Editing a minibinder against L-ectoine synthase

A surface rich in glutamate is comfortable in water, and a binder that covers it must make up for the water it displaces. This is the problem at the site considered here on L-ectoine synthase, where acidic side chains lie among small nonpolar patches and an occasional arginine, spread over strands and loops. The binder is a helical protein of 65 residues. All structures and outcomes here are computed, and none has been checked by experiment.

Target sequence: MEIRSIKDITETEREVKGVGFTSFRVLLERDAMGFGLHKTVIPKGGPYRWHYENHLEACYCIKGSGIITELETGREHLIEVDTTYILNDHDDHTFEALEDVVLISVFNPPVIGKEVHNENGSYEI

Starting binder: QQSAENLTGAEIYRRMTPRERRKRRIANLRPFYAAAHRNGMYSDEAYRQAEAALDADEQELQQQQ

Predicted structure:
Amino acid sequence: MEIRSIKDITETEREVKGVGFTSFRVLLERDAMGFGLHKTVIPKGGPYRWHYENHLEACYCIKGSGIITELETGREHLIEVDTTYILNDHDDHTFEALEDVVLISVFNPPVIGKEVHNENGSYEI
Amino acid sequence: QQSAENLTGAEIYRRMTPRERRKRRIANLRPFYAAAHRNGMYSDEAYRQAEAALDADEQELQQQQ
């Protein structure tokens, strides 16, 4: 049994800053749980494109609200507290934070811990 | 200014009509495609096609009025 808080991982290699977000990577591939678990903090802003071609994602909103846009269809979805968006087909999308947003993000397979910009070409719009 | 100006972004979005949301989406996607093209993510042809799709969508909105 292990216990890991955000305070334990702040300012370590498990705290990673991307374009428009900070990821607190509570579970990585090396933790051998079979999935990744992150707290993702997104200050008001965007839209941003975040595309992880090698992972399926589910992101549960615990604070704030945002708009996710499916790039293939142009469909928009309002994401609020207690809403989960599910990227079960490596979906290309944008996300705009309408206020500061916090997500609990689940990755399958887990991230290795070095994939910030090199895997997906994340960038601000 | 403690009433309407205190609306969250979600409350503002929910008050938009479907037409207003569609216009907002088109306005957001134009700079996105331009930046993606400048950064080499889209070819010249893919960018032209994306811009043409937005133009058609915008014309359709105007015709529905």

The starting design has no reliably predicted position on the target. It is the first incumbent, meaning the best design so far, and each variant is built from the incumbent and compared with it. Edits always refer to binder residues.

Variant 1. The model says Arg24→Leu, in helix 2, weakens the interface with the target. The edit trades a positive charge for a nonpolar branch, but neither version docks convincingly, so contacts cannot explain the result. Arg24 stays.

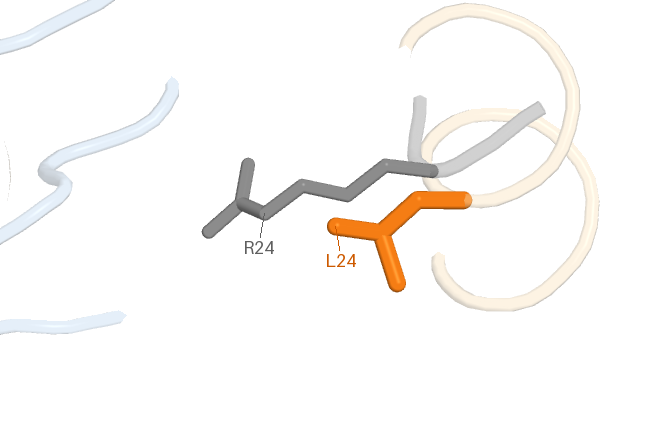
Arg24→Leu with the old binder laid onto the new pose, the old side chain gray and the new one orange; target residues, blue in the close-ups, are too distant to be drawn here. Only one of the repeated predictions is pictured each time, with dashes for its possible hydrogen bonds; the text counts only contacts that most of the models share.

Variant 2. The edit is Ala53→Lys, in helix 3, and the predicted outcome for binding is an improvement. The binder now takes a credible pose, in which Lys53 just grazes target Leu71 and Glu72. A long cationic side chain plausibly suits this acidic loop, though so faint a contact is only a partial explanation. This variant becomes the incumbent.

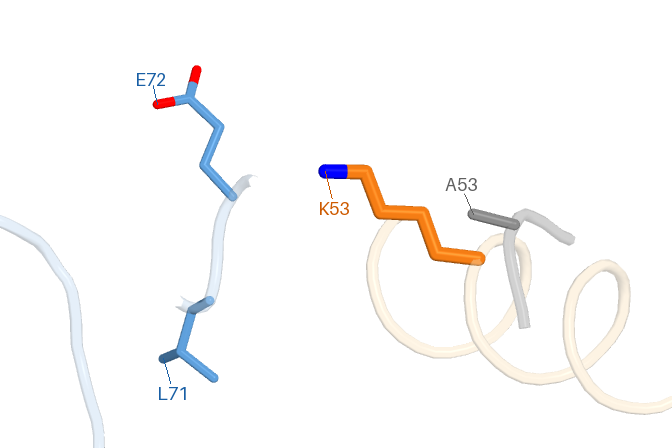
Ala53→Lys, with target Leu71 and Glu72.

Variant 3. Computationally, the binder carrying Gly9→Pro, Arg25→Met and Asn28→Thr binds more favorably than the incumbent. In helix 1, Gly9 makes a backbone hydrogen bond to target Glu99, whereas Pro9 lays its ring against Leu98 and Glu99. In helix 2, Met25 gives up the arginine's packing and backbone hydrogen bond at target Gly74 but still rests on Glu76. Thr28 keeps the asparagine's contact with target Pro47 and drops its hydrogen bond to Glu96. Meanwhile binder Arg24 gains a salt bridge to target Glu76. Nonpolar packing and the new charge pair may outweigh the lost hydrogen bonds, but no single edit can be credited. All three are carried forward.

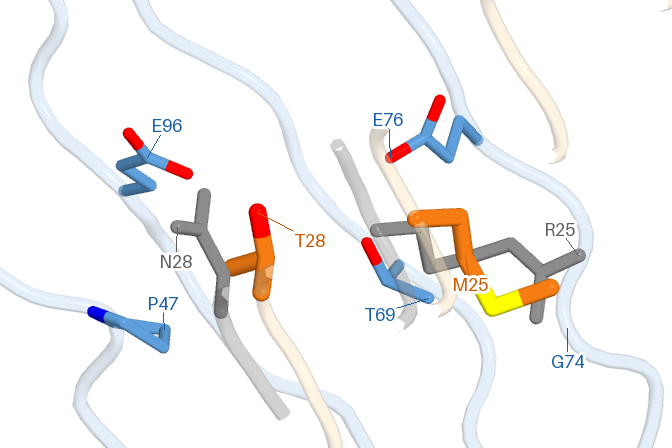
Arg25→Met and Asn28→Thr, with target Pro47, Thr69, Gly74, Glu76 and Glu96.

Variant 4. If Thr28→Ile is engineered into the binder, the target is predicted to find it a looser partner. Both side chains sit against target Pro47, so the contacts do not account for the decline. Perhaps the small, partly polar threonine is more comfortable near target Glu96. Thr28 stays.

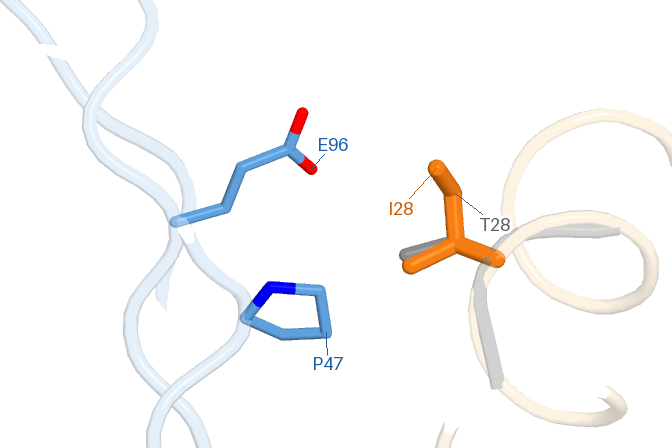
Thr28→Ile, with target Pro47 and Glu96.

Variant 5. The model says Phe32→Leu, Met41→Phe and Tyr42→Phe together weaken the interface severely. In the incumbent, Phe32 in helix 2 lies against target Pro47, Arg49 and Thr94. In the following binder loop, Met41 touches target Arg49 and Tyr123, and Tyr42 also leans on Arg49. After the edits, no dependable pose remains. Reshaping so much around one target arginine may be the cause, though the edits cannot be separated here. None is kept.

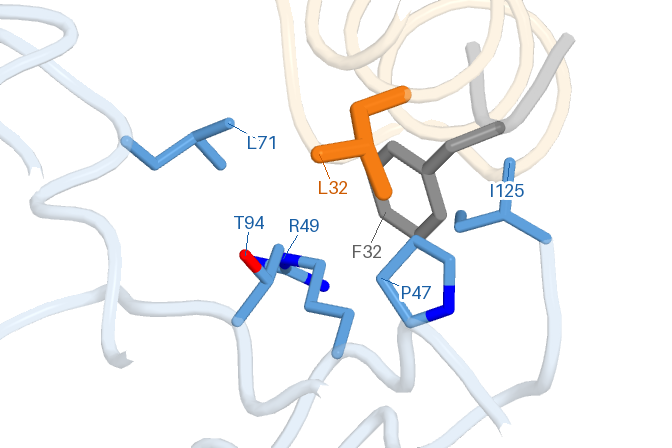
Phe32→Leu, with target Pro47, Arg49, Leu71, Thr94 and Ile125.

Variant 6. The edit is Met25→Lys, and the predicted outcome for binding is essentially no change. Lysine rests on target Glu76 as methionine does and adds a hydrogen bond to the backbone of Gly74. Both offer a long, flexible chain, and the new bond may only repay the cost of drawing an amine out of water. Met25 stays.

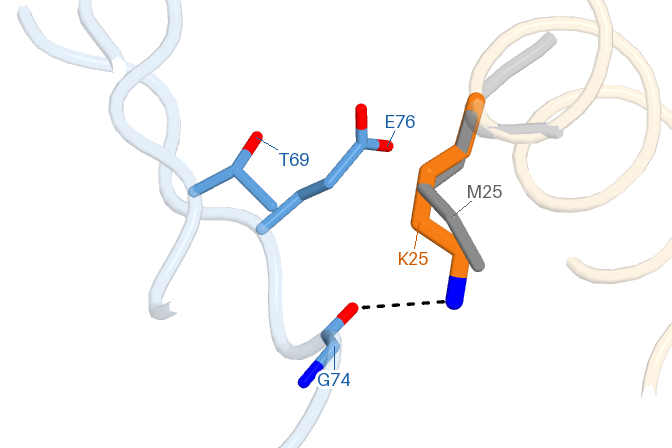
Met25→Lys, with target Thr69, Gly74 and Glu76.

Variant 7. Computationally, the binder carrying Arg14→His, Met25→Asp and Tyr33→Phe binds far less favorably than the incumbent. At position 14 in helix 1, contact with target Leu78 survives, but the salt bridge to Glu80 becomes a hydrogen bond. Asp25 touches and hydrogen-bonds to target Thr69, yet brings a negative charge close to Glu76. Phe33 in helix 2 settles onto target Leu71, which the tyrosine only skims, while binder Leu29 loses that contact. Target Glu76 also loses its hydrogen bond from binder Tyr13 and its salt bridge from Arg24. Repulsion from Asp25 is a plausible cause, but it is not isolated. The incumbent stands.

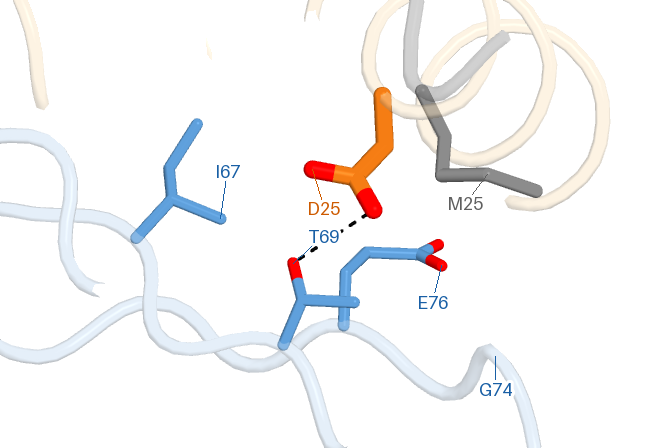
Met25→Asp, with target Ile67, Thr69, Gly74 and Glu76.

Variant 8. If Asp57→Trp is engineered into the binder, the target is predicted to find it a much tighter partner. The aspartate, in helix 3, has no lasting contact with the target. Tryptophan spreads over target Glu72, Thr73 and Gly74, where the glycine leaves backbone accessible to a flat ring. Binder Arg22 gains a hydrogen bond to the backbone of target Thr73, and Met25 now reaches Gly74. The gain probably comes from covering this turn, perhaps helped by removing a negative charge near Glu72. This variant becomes the incumbent.

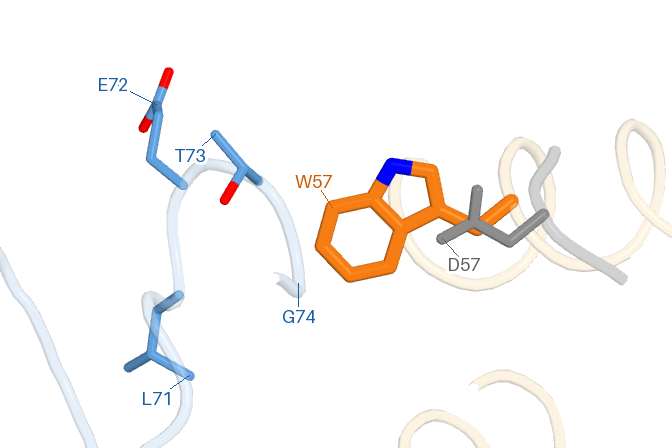
Asp57→Trp, with target Leu71, Glu72, Thr73 and Gly74.

Variant 9. The model says Phe32→Leu, now made alone, greatly weakens the interface. Leucine keeps target Pro47 but no longer reaches Arg49 or Thr94. Binder Met41 and Tyr42 also come off Arg49, and the tyrosine loses its hydrogen bond to it. New contacts from binder Ala10 to target Glu80, and from Arg22 to the Gly74 backbone, do not compensate. The phenyl ring appears to support the whole cluster around Arg49. Phe32 stays.

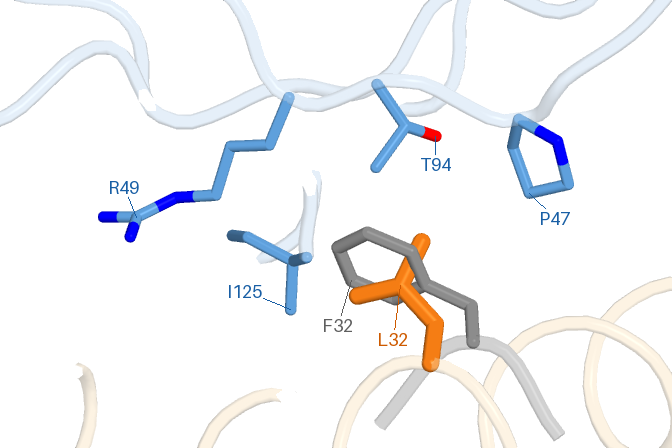
Phe32→Leu, with target Pro47, Arg49, Thr94 and Ile125.

Variant 10. The edit is Met41→Glu, and predicted binding is about the same. Methionine lies against target Arg49, but the glutamate forms no salt bridge there and only brushes Glu119 and Asn120. Elsewhere, binder Ala10 picks up target Glu80 and Met25 picks up Thr69. The methionine's contact seems dispensable, or else these additions offset it. Met41 stays.

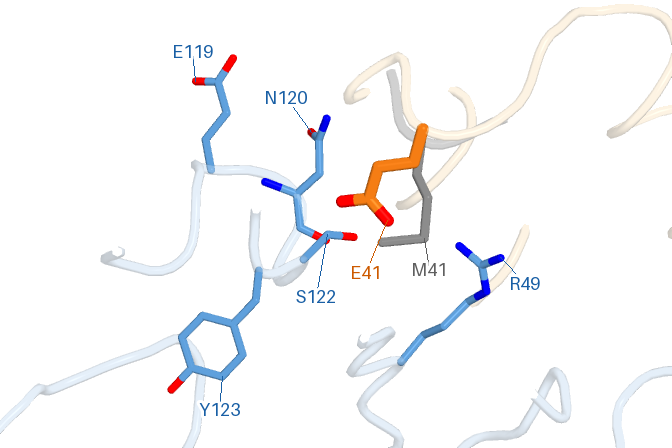
Met41→Glu, with target Arg49, Glu119, Asn120, Ser122 and Tyr123.

Variant 11. Computationally, the binder carrying Lys53→His binds less favorably than the incumbent. In the current pose, Lys53 makes a salt bridge with target Glu72 and a hydrogen bond to its backbone. Histidine, shorter and mostly uncharged at neutral pH, makes only glancing contact with Leu71 and Glu72. Together with the earlier gain over alanine, this suggests the position needs reach and positive charge. Lys53 stays.

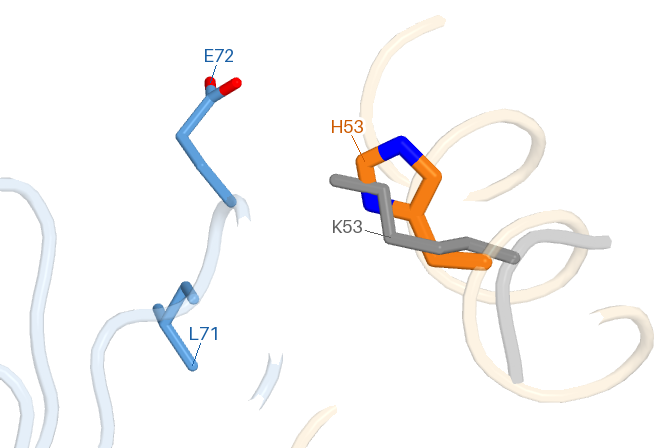
Lys53→His, with target Leu71 and Glu72.

Variant 12. If Arg24→Leu is engineered into the present incumbent, the target is predicted to find it a much looser partner. Arg24 bridges the carboxylates of target Glu76 and Glu96, while leucine finds nothing to hold consistently. Binder Tyr13 loses its packing and hydrogen bond at Glu76, and Met41 leaves target Arg49. Binder Arg22 gains a hydrogen bond to the target Gly74 backbone and Met25 touches Thr69, to little avail. The edit that fared poorly in the starting design now has a likely explanation, since a nonpolar group cannot pair with these acids. Arg24 stays.

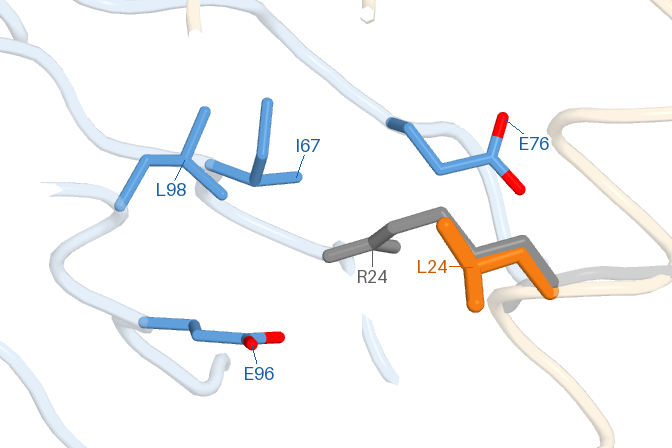
Arg24→Leu, with target Ile67, Glu76, Glu96 and Leu98.

Variant 13. The model says Trp57→Leu sharply weakens the interface. Leucine makes no persistent contact where tryptophan covers target Glu72, Thr73 and Gly74. Binder Arg22 loses its hydrogen bond to the Thr73 backbone, and Tyr13 its packing on target Glu76. Leucine is uncharged too, so the benefit of tryptophan seems to depend on its broad ring and not simply on removing the aspartate. Trp57 stays.

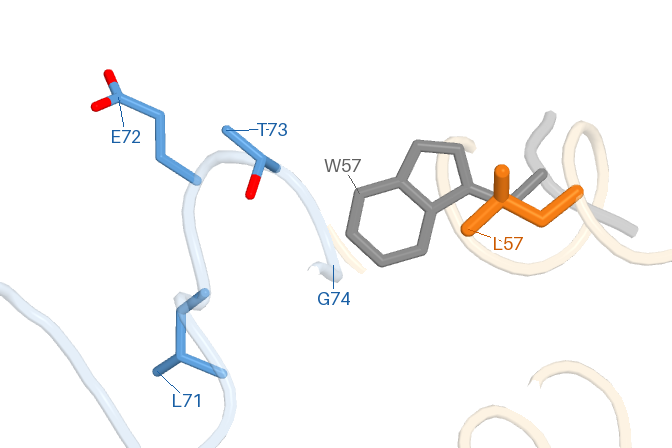
Trp57→Leu, with target Leu71, Glu72, Thr73 and Gly74.

Variant 14. The edit is Asn39→Ser, at the end of helix 2, and the predicted outcome for binding is little or no change. Asparagine has no regular partner on the target, while serine hydrogen-bonds to target Asn120. A bond at the rim of an interface may be worth little more than the bonds to water it replaces. Asn39 stays.

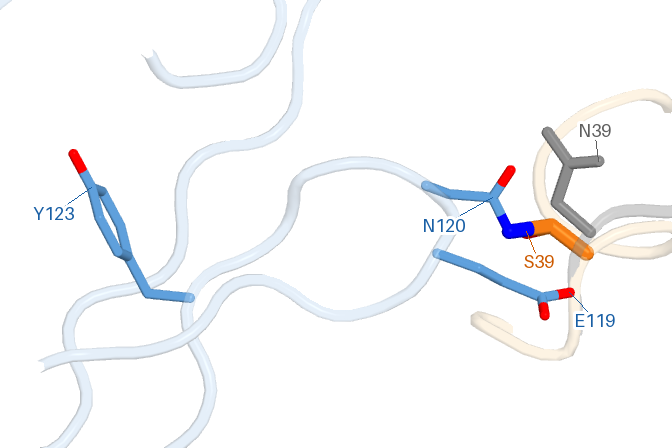
Asn39→Ser, with target Glu119, Asn120 and Tyr123.

Variant 15. Computationally, the binder carrying Phe32→His binds less favorably than the incumbent. Histidine remains against target Pro47 and Thr94 and adds a hydrogen bond to the Pro47 backbone, but it loses Arg49. Binder Ala10 gains contact with target Glu80. The decline is milder than with leucine, which suggests that a flat ring does part of the job and the larger, nonpolar phenyl does it better. Phe32 stays.

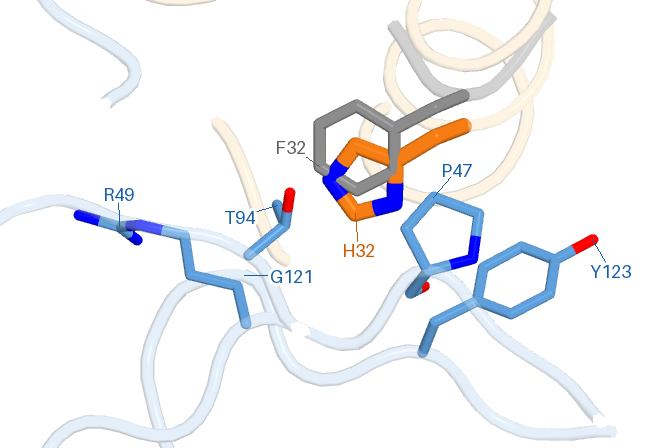
Phe32→His, with target Pro47, Arg49, Thr94, Gly121 and Tyr123.

Variant 16. If Pro9→Asp is engineered into the binder, the target is predicted to find it an almost unchanged partner. The proline's packing on target Leu98 and Glu99 gives way to a salt bridge with Lys44. Binder Ala10 moves from target Leu78 to Leu98, Tyr13 also reaches Leu98, and Arg14 hydrogen-bonds to target Ser65. Binder Arg24 loses its salt bridge to Glu76. Helix 1 apparently has an alternative arrangement in which gains and losses balance. Pro9 stays.

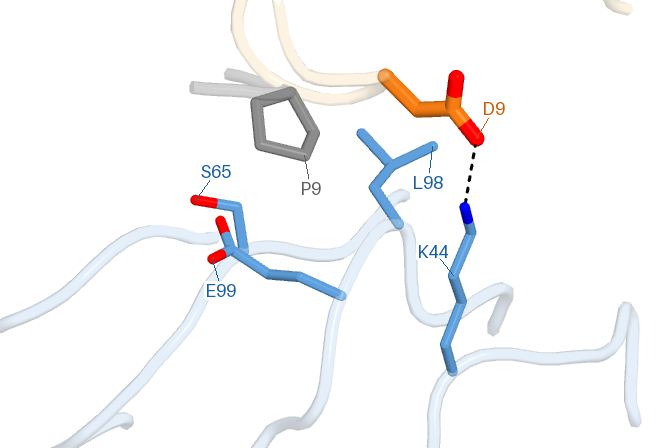
Pro9→Asp, with target Lys44, Ser65, Leu98 and Glu99.

Variant 17. The model says Arg24→Met, Phe32→Tyr and Tyr42→His together weaken the interface drastically. The incumbent has Arg24 paired with target Glu76 and Glu96, Phe32 over Pro47, Arg49 and Thr94, and Tyr42 both touching and hydrogen-bonding to Arg49. The variant cannot be placed on the target with any assurance. Losing the charge at position 24 is a likely contributor, given the result with leucine, but the tyrosine and histidine cannot be judged separately. None of the edits is kept.

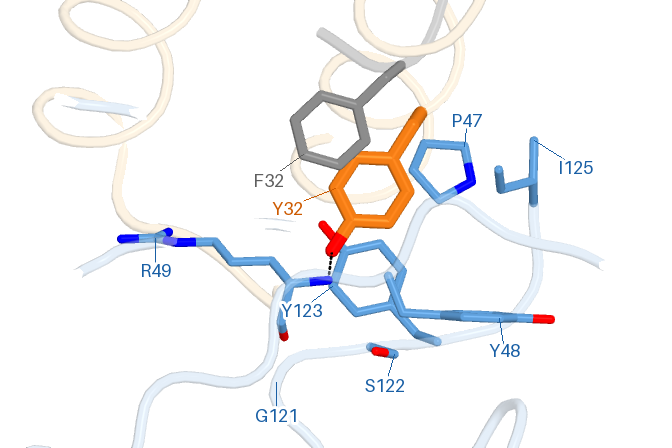
Phe32→Tyr, with target Pro47, Tyr48, Arg49, Gly121, Ser122, Tyr123 and Ile125.

The best design overall is variant 8, which differs from the start by Gly9→Pro, Arg25→Met, Asn28→Thr, Ala53→Lys and Asp57→Trp. Its interface is modelled with confidence, and it is predicted to bind far better than the starting design.

Final binder: QQSAENLTPAEIYRRMTPRERRKRMIATLRPFYAAAHRNGMYSDEAYRQAEAKLDAWEQELQQQQ

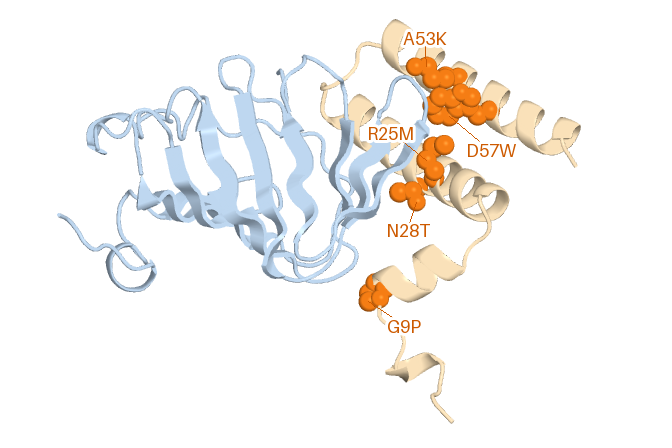
The whole final complex, with the target pale blue, the binder pale orange and the side chains that differ from the start as orange spheres.

For this target, the predictions favor long cationic side chains facing the glutamates and aromatic rings covering the flatter patches. The strongest evidence is for binder Arg24 at target Glu76 and Glu96, Phe32 over target Pro47, Arg49 and Thr94, and Trp57 across the target's turn from Glu72 to Gly74. Binder Lys53 adds a useful charge pair with target Glu72. Around these, binder Tyr13 lies on target Ile67, Glu76 and Leu78, Arg14 pairs with Glu80, Arg22 bonds to the Thr73 backbone, Leu29 meets Leu71 and Tyr42 holds Arg49, although none of these binder residues is tested alone.

The predictions leave room for methionine or lysine at binder position 25 and tolerate the single edits tried at 9, 39 and 41, where a new hydrogen bond, salt bridge or light contact brings no clear gain. They disfavor leucine at 24, 32 or 57, histidine at 32 or 53, and isoleucine in place of Thr28. With less certainty, they also argue against an acidic side chain next to target Glu76 and against remodelling several residues around target Arg49 at once.